Scientist: The target is the site-specific DNA inversion stimulation factor from Bdellovibrionales: MGPSQNSADKDLSHYSCSDHLFVADITETSLEEIIYCKLEYLFKNSVLDDVENLFDILKEQMERPLIELALKKHKGNQLKAAHLLGFSRNTLKKKITDYQICIKKHTRFISQ

The starting nanobody, numbered sequentially along its chain, is: EVQLVESGGGLVQAGGSLRLSCVASGIGPNTLLLAWYRQPPGNERDWVATISLLHKSYADSVKGRFTVSRDNAKNTLYLQMNSLEPEDTATYYCWDILRIIWGQGTLVTVSS

This is the structural model for those sequences.
Amino acid sequence: MGPSQNSADKDLSHYSCSDHLFVADITETSLEEIIYCKLEYLFKNSVLDDVENLFDILKEQMERPLIELALKKHKGNQLKAAHLLGFSRNTLKKKITDYQICIKKHTRFISQ
Amino acid sequence: EVQLVESGGGLVQAGGSLRLSCVASGIGPNTLLLAWYRQPPGNERDWVATISLLHKSYADSVKGRFTVSRDNAKNTLYLQMNSLEPEDTATYYCWDILRIIWGQGTLVTVSS
Repeated sequence: MGPSQNSADKDLSHYSCSDHLFVADITETSLEEIIYCKLEYLFKNSVLDDVENLFDILKEQMERPLIELALKKHKGNQLKAAHLLGFSRNTLKKKITDYQICIKKHTRFISQ
Repeated sequence: EVQLVESGGGLVQAGGSLRLSCVASGIGPNTLLLAWYRQPPGNERDWVATISLLHKSYADSVKGRFTVSRDNAKNTLYLQMNSLEPEDTATYYCWDILRIIWGQGTLVTVSS
């Protein structure tokens, strides 16, 4: 079964699997299993052995969307978002700056 | 469709400097999780540098001479190469680590 070409994949967090497998992964598959599938694919098909700091690279891929979603859930309220994530408010503020996350609206990125 | 296009290669004398660009077209902020590789004539591709959302790393052979940076607004990755040596002669490629996509390459020739 080859990878599924799905134009909505760019707007949704899902992998290049068949459409049937992808739907099942969202509703019946744990987050850990989804991450394992993607990482297994990368380890099999990428030159990761040369990539220094692979752990930090992957950690960033999880942290940025998690922070954005926490802010969206709480409509930009940093104190409530920090509480949800288990961060101090100062820690969250630093990560928002470091990741260049826009909290002005409920959308992920604000143009102008 | 995500594409990576390198530019800025050319002929330069030893001791000189050159700045390469990699423009990502297509989608999203994750495009900026990139690496530079180089392929010297007749040899395999060697890792040069990686830039993630928060971190940068360099091969020992280029530390102190090369600097990677990015402009998120232009979706562009840069490689500033200083103190160039003939051994730096290679085709330089940018590489999207997580999408497993290569650019077409740009040739750098360093004359003695």

Where does it sit?

Colleague: On a mostly helical surface. The binder's CDR3 lies against target Y41, L42 and V47, CDR2 meets E60, D98 and Y99, and framework residues reach the loop around D50. All structures and binding outcomes here are computed, not measured.

Scientist: Does the mutant with N to S at position 30 and I to Q at position 100 retain less affinity than the start?

Colleague: Yes, it is predicted to retain less. In CDR3, I100 rests on target Y41, L42, N45 and S46, while polar Q keeps only Y41. In CDR1, S30 merely grazes Q61. Lost packing is a plausible cause, but the edits aren't separated.

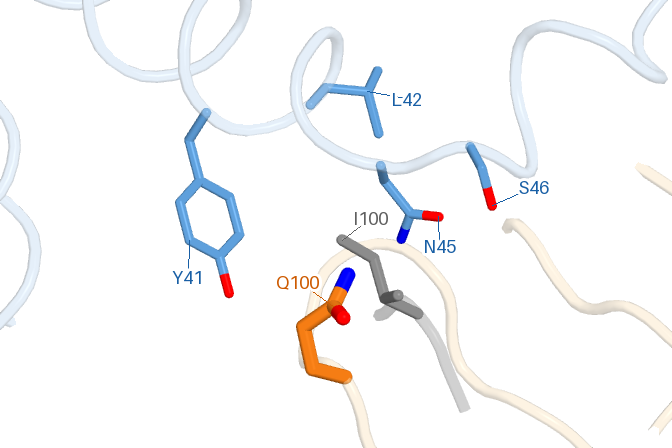
I to Q at position 100, with the old side chain gray, the new one orange, and target Y41, L42, N45 and S46 blue. Here and below, any dashes link polar atoms that lie close in one sampled model; the discussion ignores those that don't recur across predictions.

Scientist: Consider I to V at position 100. Does it raise, lower or preserve binding?

Colleague: It preserves predicted binding. The shorter V gives up target L42 but still covers Y41, N45 and S46, which apparently suffices. The start remains the parent sequence, which only an improvement replaces.

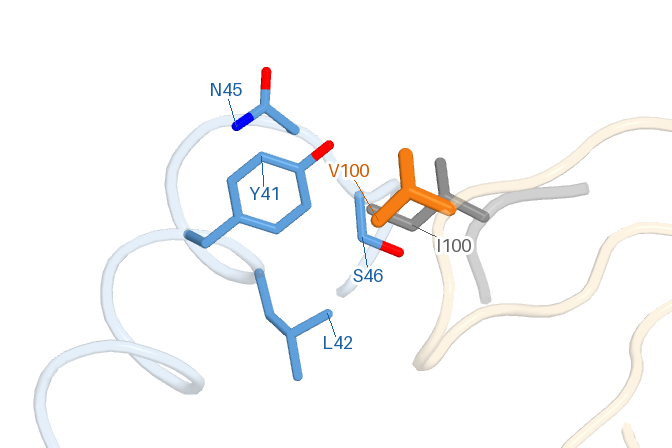
I to V at position 100, beside target Y41, L42, N45 and S46.

Scientist: Does N to Q at position 30 cost us anything?

Colleague: No, modelled binding holds. Neither amide makes steady contact with the target from this CDR1 position.

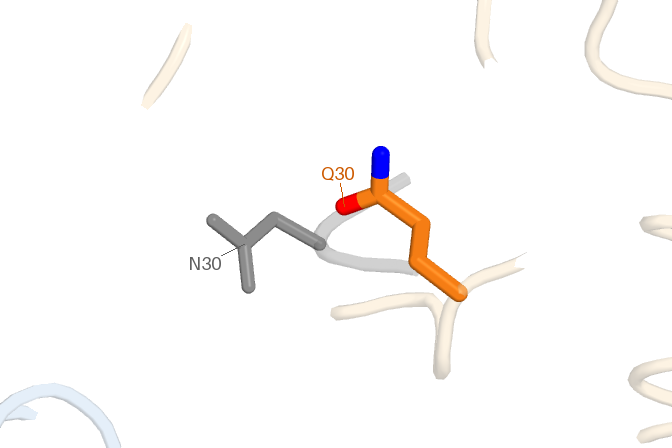
N to Q at position 30, the old binder overlaid on the new pose, with no target residue close enough to draw.

Scientist: If we swap S to A at position 57, does the binder hold on differently?

Colleague: Not in the predictions. This CDR2 serine only brushes target N53, and alanine brushes E52 and N53, so the hydroxyl seems dispensable.

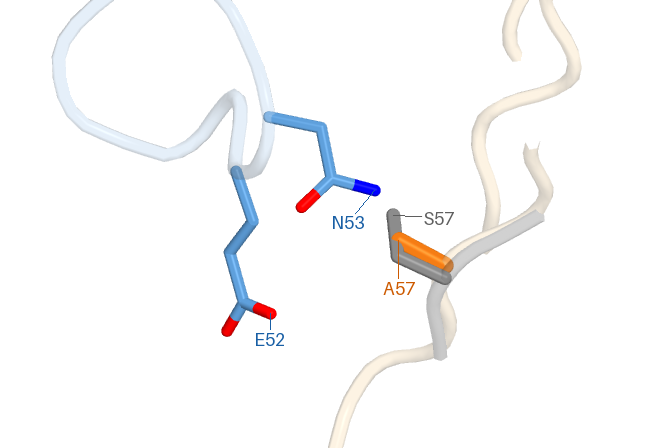
S to A at position 57, near target E52 and N53.

Scientist: Does P to T at position 29 weaken the interaction?

Colleague: No, the computed interaction is essentially unaffected. Removing proline can loosen a loop, but neither residue at this CDR1 position engages the target.

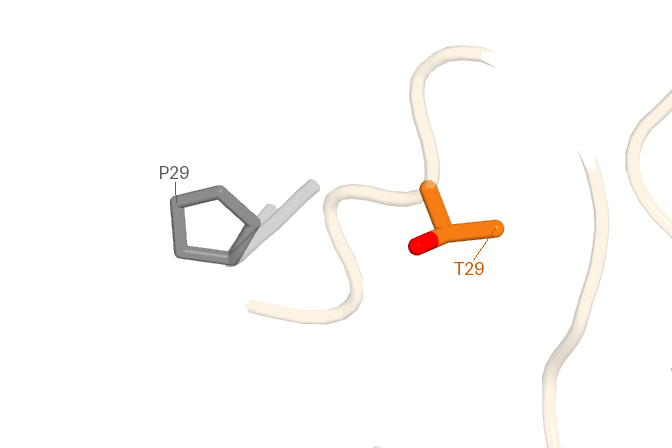
P to T at position 29, the old binder overlaid on the new pose, with no target residue in range.

Scientist: Does the mutant with I to V at position 27 retain less affinity?

Colleague: No, expected affinity is about the same. The edit trims a CDR1 side chain that has no lasting target contact before or after.

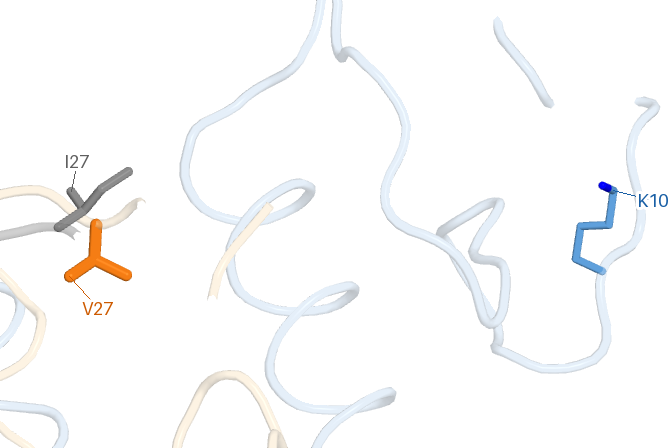
I to V at position 27, with target K10.

Scientist: Consider L to F at position 54 with W to L at position 95. Which way does binding go?

Colleague: Predicted binding rises, and this becomes the parent sequence. In CDR2, F54 covers target E60, D98 and Y99 as L did, though this model lacks its backbone hydrogen bond to E60. In CDR3, L95 keeps V47 and releases S46. Binder S52, S57 and I97 gain packing on target I57, E52 and V47 respectively, while binder L53 loses packing on E60 and R64. Shedding the bulky W may let the binder settle differently, but the pair shares the credit.

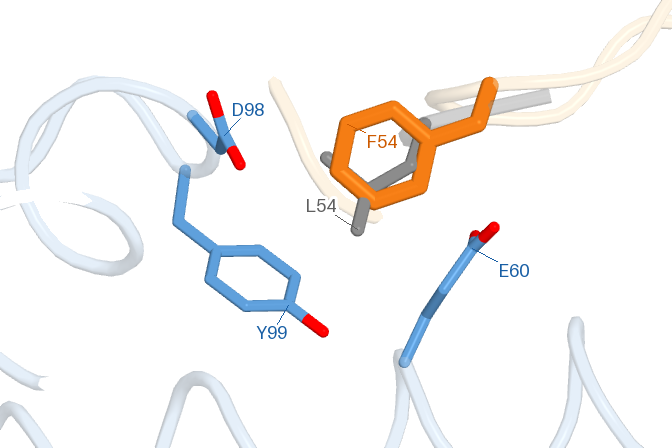
L to F at position 54, against target E60, D98 and Y99.

Scientist: Do F to K at position 54 and I to F at position 100 cost us anything?

Colleague: Yes, binding is predicted to fall. K54 forms a salt bridge with target E60 but abandons the packing on E60, D98 and Y99. F100 touches Y41, L42, N45 and V47, as I does in this parent. Hydrogen bonds from binder Y37 to D50 and from the L53 backbone to E60 disappear. The salt bridge evidently doesn't rescue the pair.

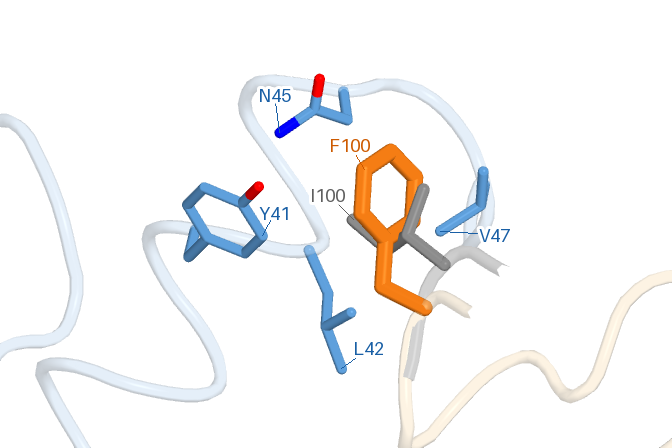
I to F at position 100, beside target Y41, L42, N45 and V47.

Scientist: If we swap L to M at position 98, does the hold change?

Colleague: Yes, it is expected to hold on better, and M98 joins the parent sequence. This CDR3 residue keeps its backbone hydrogen bond to target K38 and its packing on Q61, and now reaches L42. The flexible, unbranched methionine probably fits that nonpolar neighbour better.

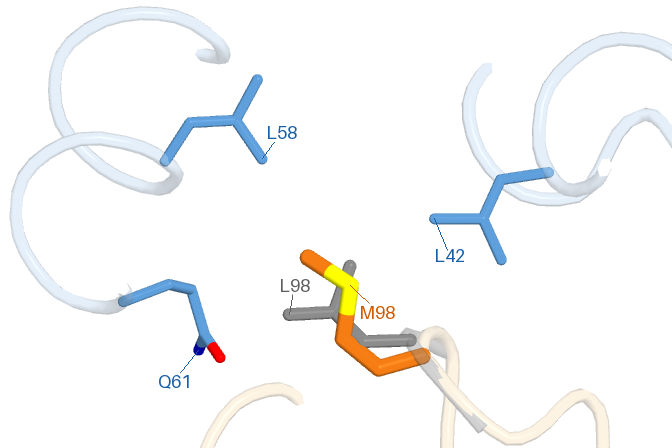
L to M at position 98, among target L42, L58 and Q61.

Scientist: Do F to I at position 54 and M to R at position 98 weaken the interaction?

Colleague: Yes, the modelled interaction weakens. I54 keeps the same packing partners but lacks the backbone hydrogen bond to target E60, which F54 makes in the current parent. R98 adds a hydrogen bond to Q61 but leaves L42, and binder W47 gains contact with E52. Either edit could be responsible.

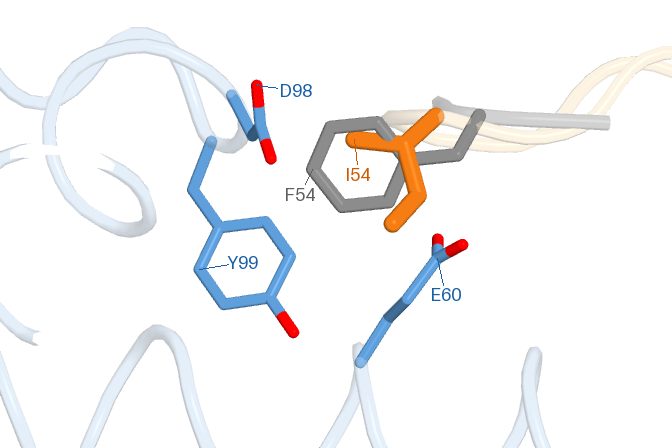
F to I at position 54, against target E60, D98 and Y99.

Scientist: Does the mutant with F to T at position 54 retain less affinity?

Colleague: No, predicted affinity stays level. T keeps the backbone bond and the packing on target E60, D98 and Y99, and adds a side-chain hydrogen bond to E60. A ring seems unnecessary here.

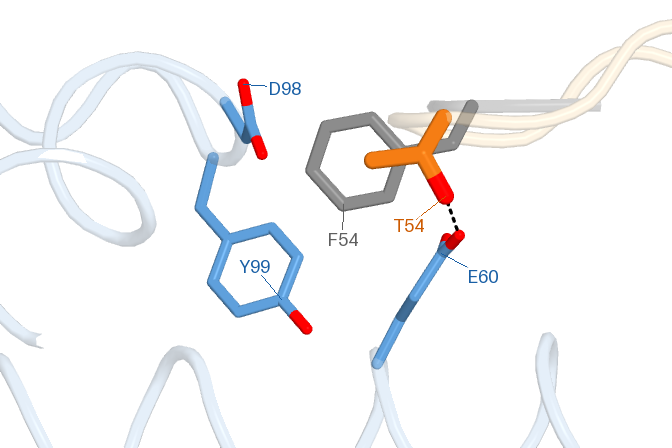
F to T at position 54, against target E60, D98 and Y99.

Scientist: Consider P to I at position 29 with Y to L at position 58. Is binding raised, lowered or preserved?

Colleague: Preserved, by the predictions. Position 29 stays clear of the target, and position 58 in CDR2 loses only a glancing touch on E52. Binder T31 gains a backbone hydrogen bond to Q61 and packing on R64, without evident benefit.

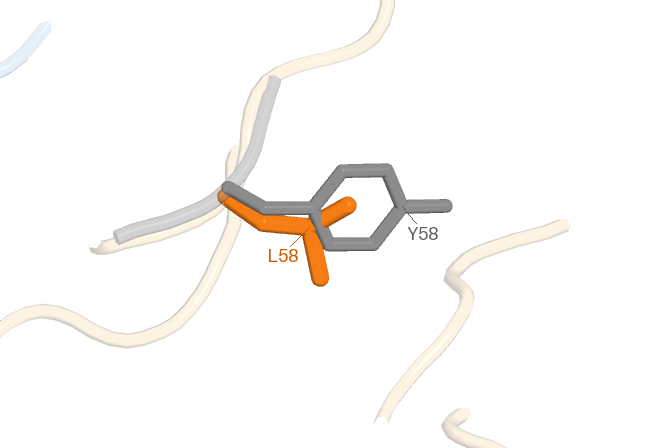
Y to L at position 58, with no target residue near enough to show.

Scientist: Does I to D at position 100 cost us anything?

Colleague: Yes, some computed binding is lost. D hydrogen-bonds to target Y41 and N45 and still touches V47, but both it and binder M98 lose L42. The new bonds probably can't repay the cost of putting a charge against this largely nonpolar patch.

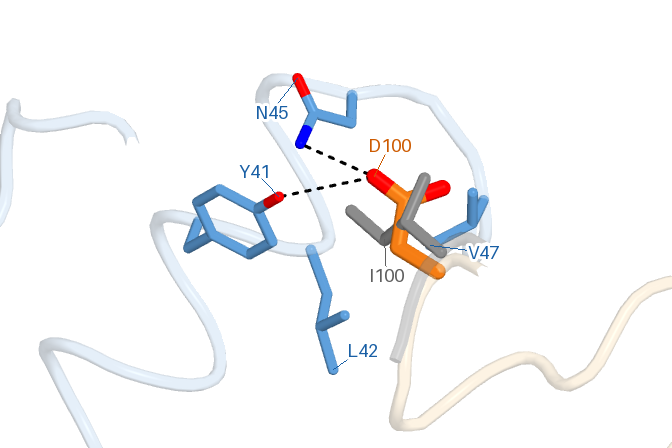
D replacing I at position 100, beside target Y41, L42, N45 and V47.

Scientist: If we swap S to L at position 52, does the binder hold on differently?

Colleague: Yes, its predicted hold is far weaker. This CDR2 serine hydrogen-bonds to target E60. Leucine packs on I57 and E60 but has no hydroxyl, and binder F54 loses its backbone bond to E60 too. The carboxylate seems to need a small donor here.

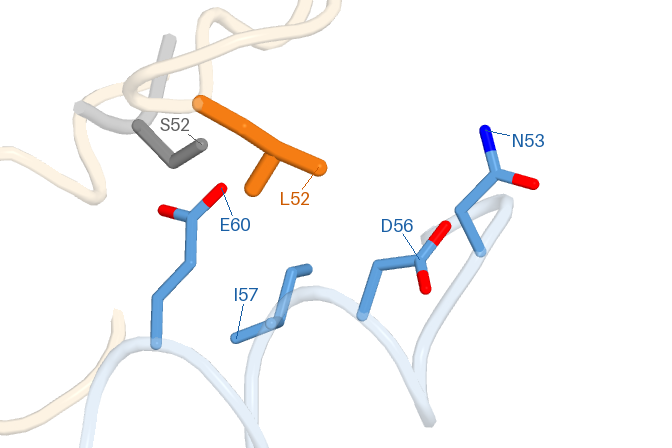
S to L at position 52, among target N53, D56, I57 and E60.

Scientist: Do L to P at position 53 and I to F at position 100 weaken the interaction?

Colleague: Yes, severely in the predictions. Proline has no backbone NH to offer target E60, and it also loses Y99. Binder S52 and F54 lose their bonds to E60, and Y37 its bond to D50, while L32 gains packing on E60. F100 keeps the same partners as I. Disruption of CDR2 is the likely cause, though F100 may contribute.

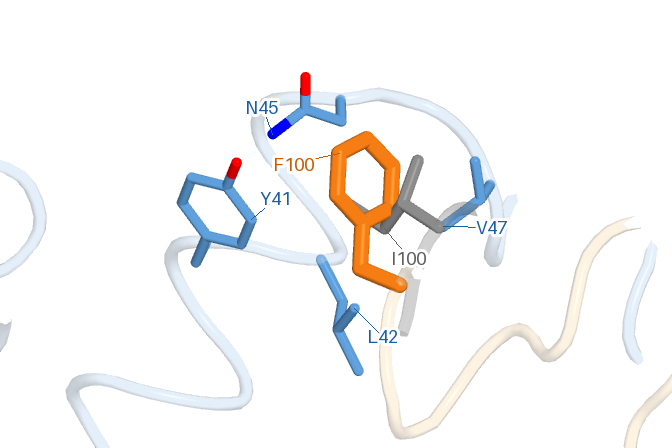
I to F at position 100, against target Y41, L42, N45 and V47.

Scientist: Does the mutant with F to L at position 54 retain less affinity?

Colleague: No, expected affinity is much the same, as are the contacts with target E60, D98 and Y99. Since this restores the original residue, W to L at position 95 probably drove the earlier joint gain, although position 98 has changed since.

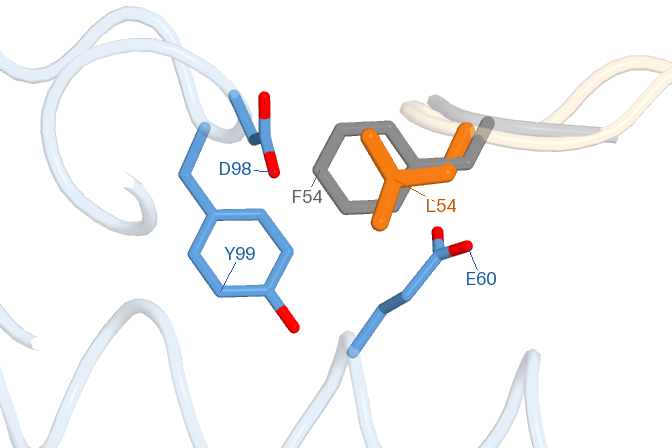
F to L at position 54, against target E60, D98 and Y99.

Scientist: Consider L to F at position 95 with I to L at position 100. What happens to binding?

Colleague: It drops in the predictions. F95 still rests on target V47, and L100 loses L42. V at position 100 loses L42 without penalty, so these contacts don't explain the drop, and neither edit can be singled out.

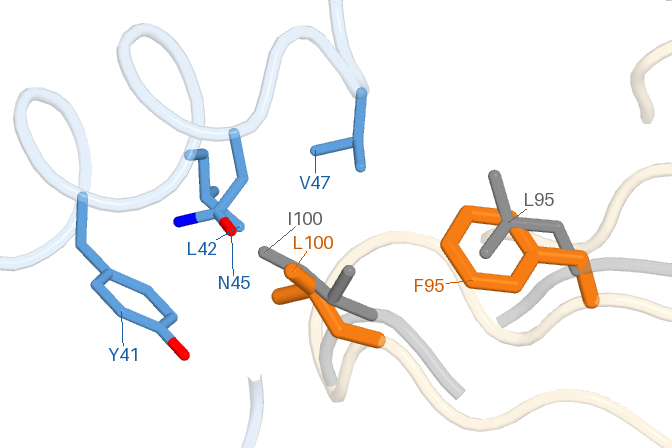
L to F at position 95 and I to L at position 100, with target Y41, L42, N45 and V47.

Scientist: Do G to P at position 28 and I to V at position 100 cost us anything?

Colleague: No, modelled binding holds. Position 28 in CDR1 has no steady target contact either way, and V100 again gives up L42 while keeping Y41, N45 and V47.

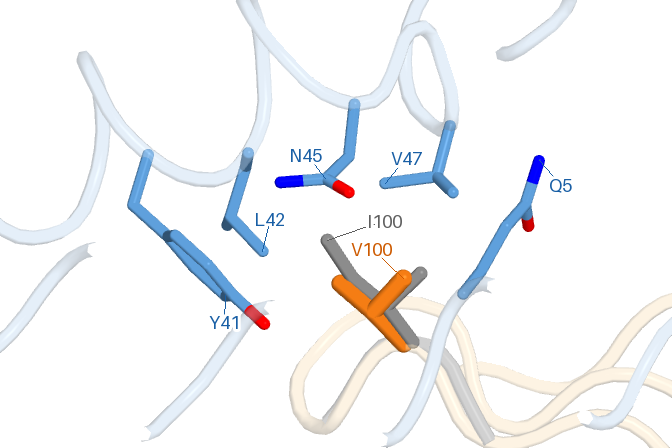
I to V at position 100, the old binder overlaid on the new pose, with target Q5, Y41, L42, N45 and V47.

Scientist: Which design comes out best?

Colleague: The one carrying L to F at position 54, W to L at position 95 and L to M at position 98. It is predicted to bind far better than the start, with moderate confidence in the modelled interface: EVQLVESGGGLVQAGGSLRLSCVASGIGPNTLLLAWYRQPPGNERDWVATISLFHKSYADSVKGRFTVSRDNAKNTLYLQMNSLEPEDTATYYCLDIMRIIWGQGTLVTVSS

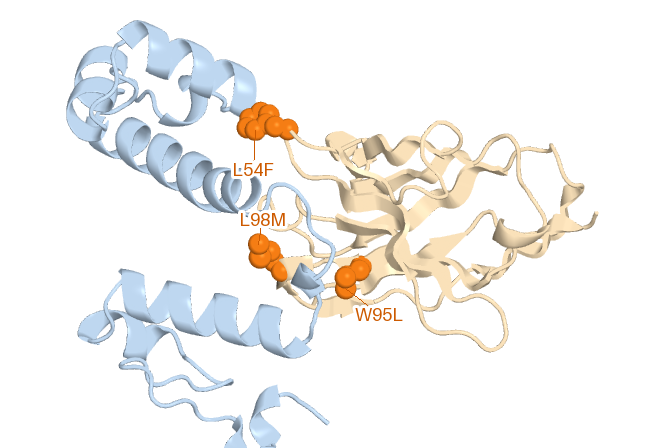
The final complex, with the target pale blue, the binder pale orange and the changed side chains as orange spheres.

Scientist: So what does this target want from a binder?

Colleague: The predictions favor hydrogen-bond donors around target E60: a small serine at binder position 52 and the backbone of positions 53 and 54. At position 54, F, L and T serve about equally against D98 and Y99. In CDR3 they favor nonpolar side chains, with L at 95 on target V47, M at 98 reaching L42, and I or V at 100 on Y41 and V47. Binder Y37 and W47 support the interface at target D50, while the CDR1 edits tried at positions 27 to 30 offer no gain.

They argue against leucine at 52 and aspartate at 100. Proline at 53, positive charges at 54 or 98, F at 95, and Q, F or L at 100 are also suspect, though each appears only alongside another edit. Here, a new polar bond that displaces packing brings no predicted benefit.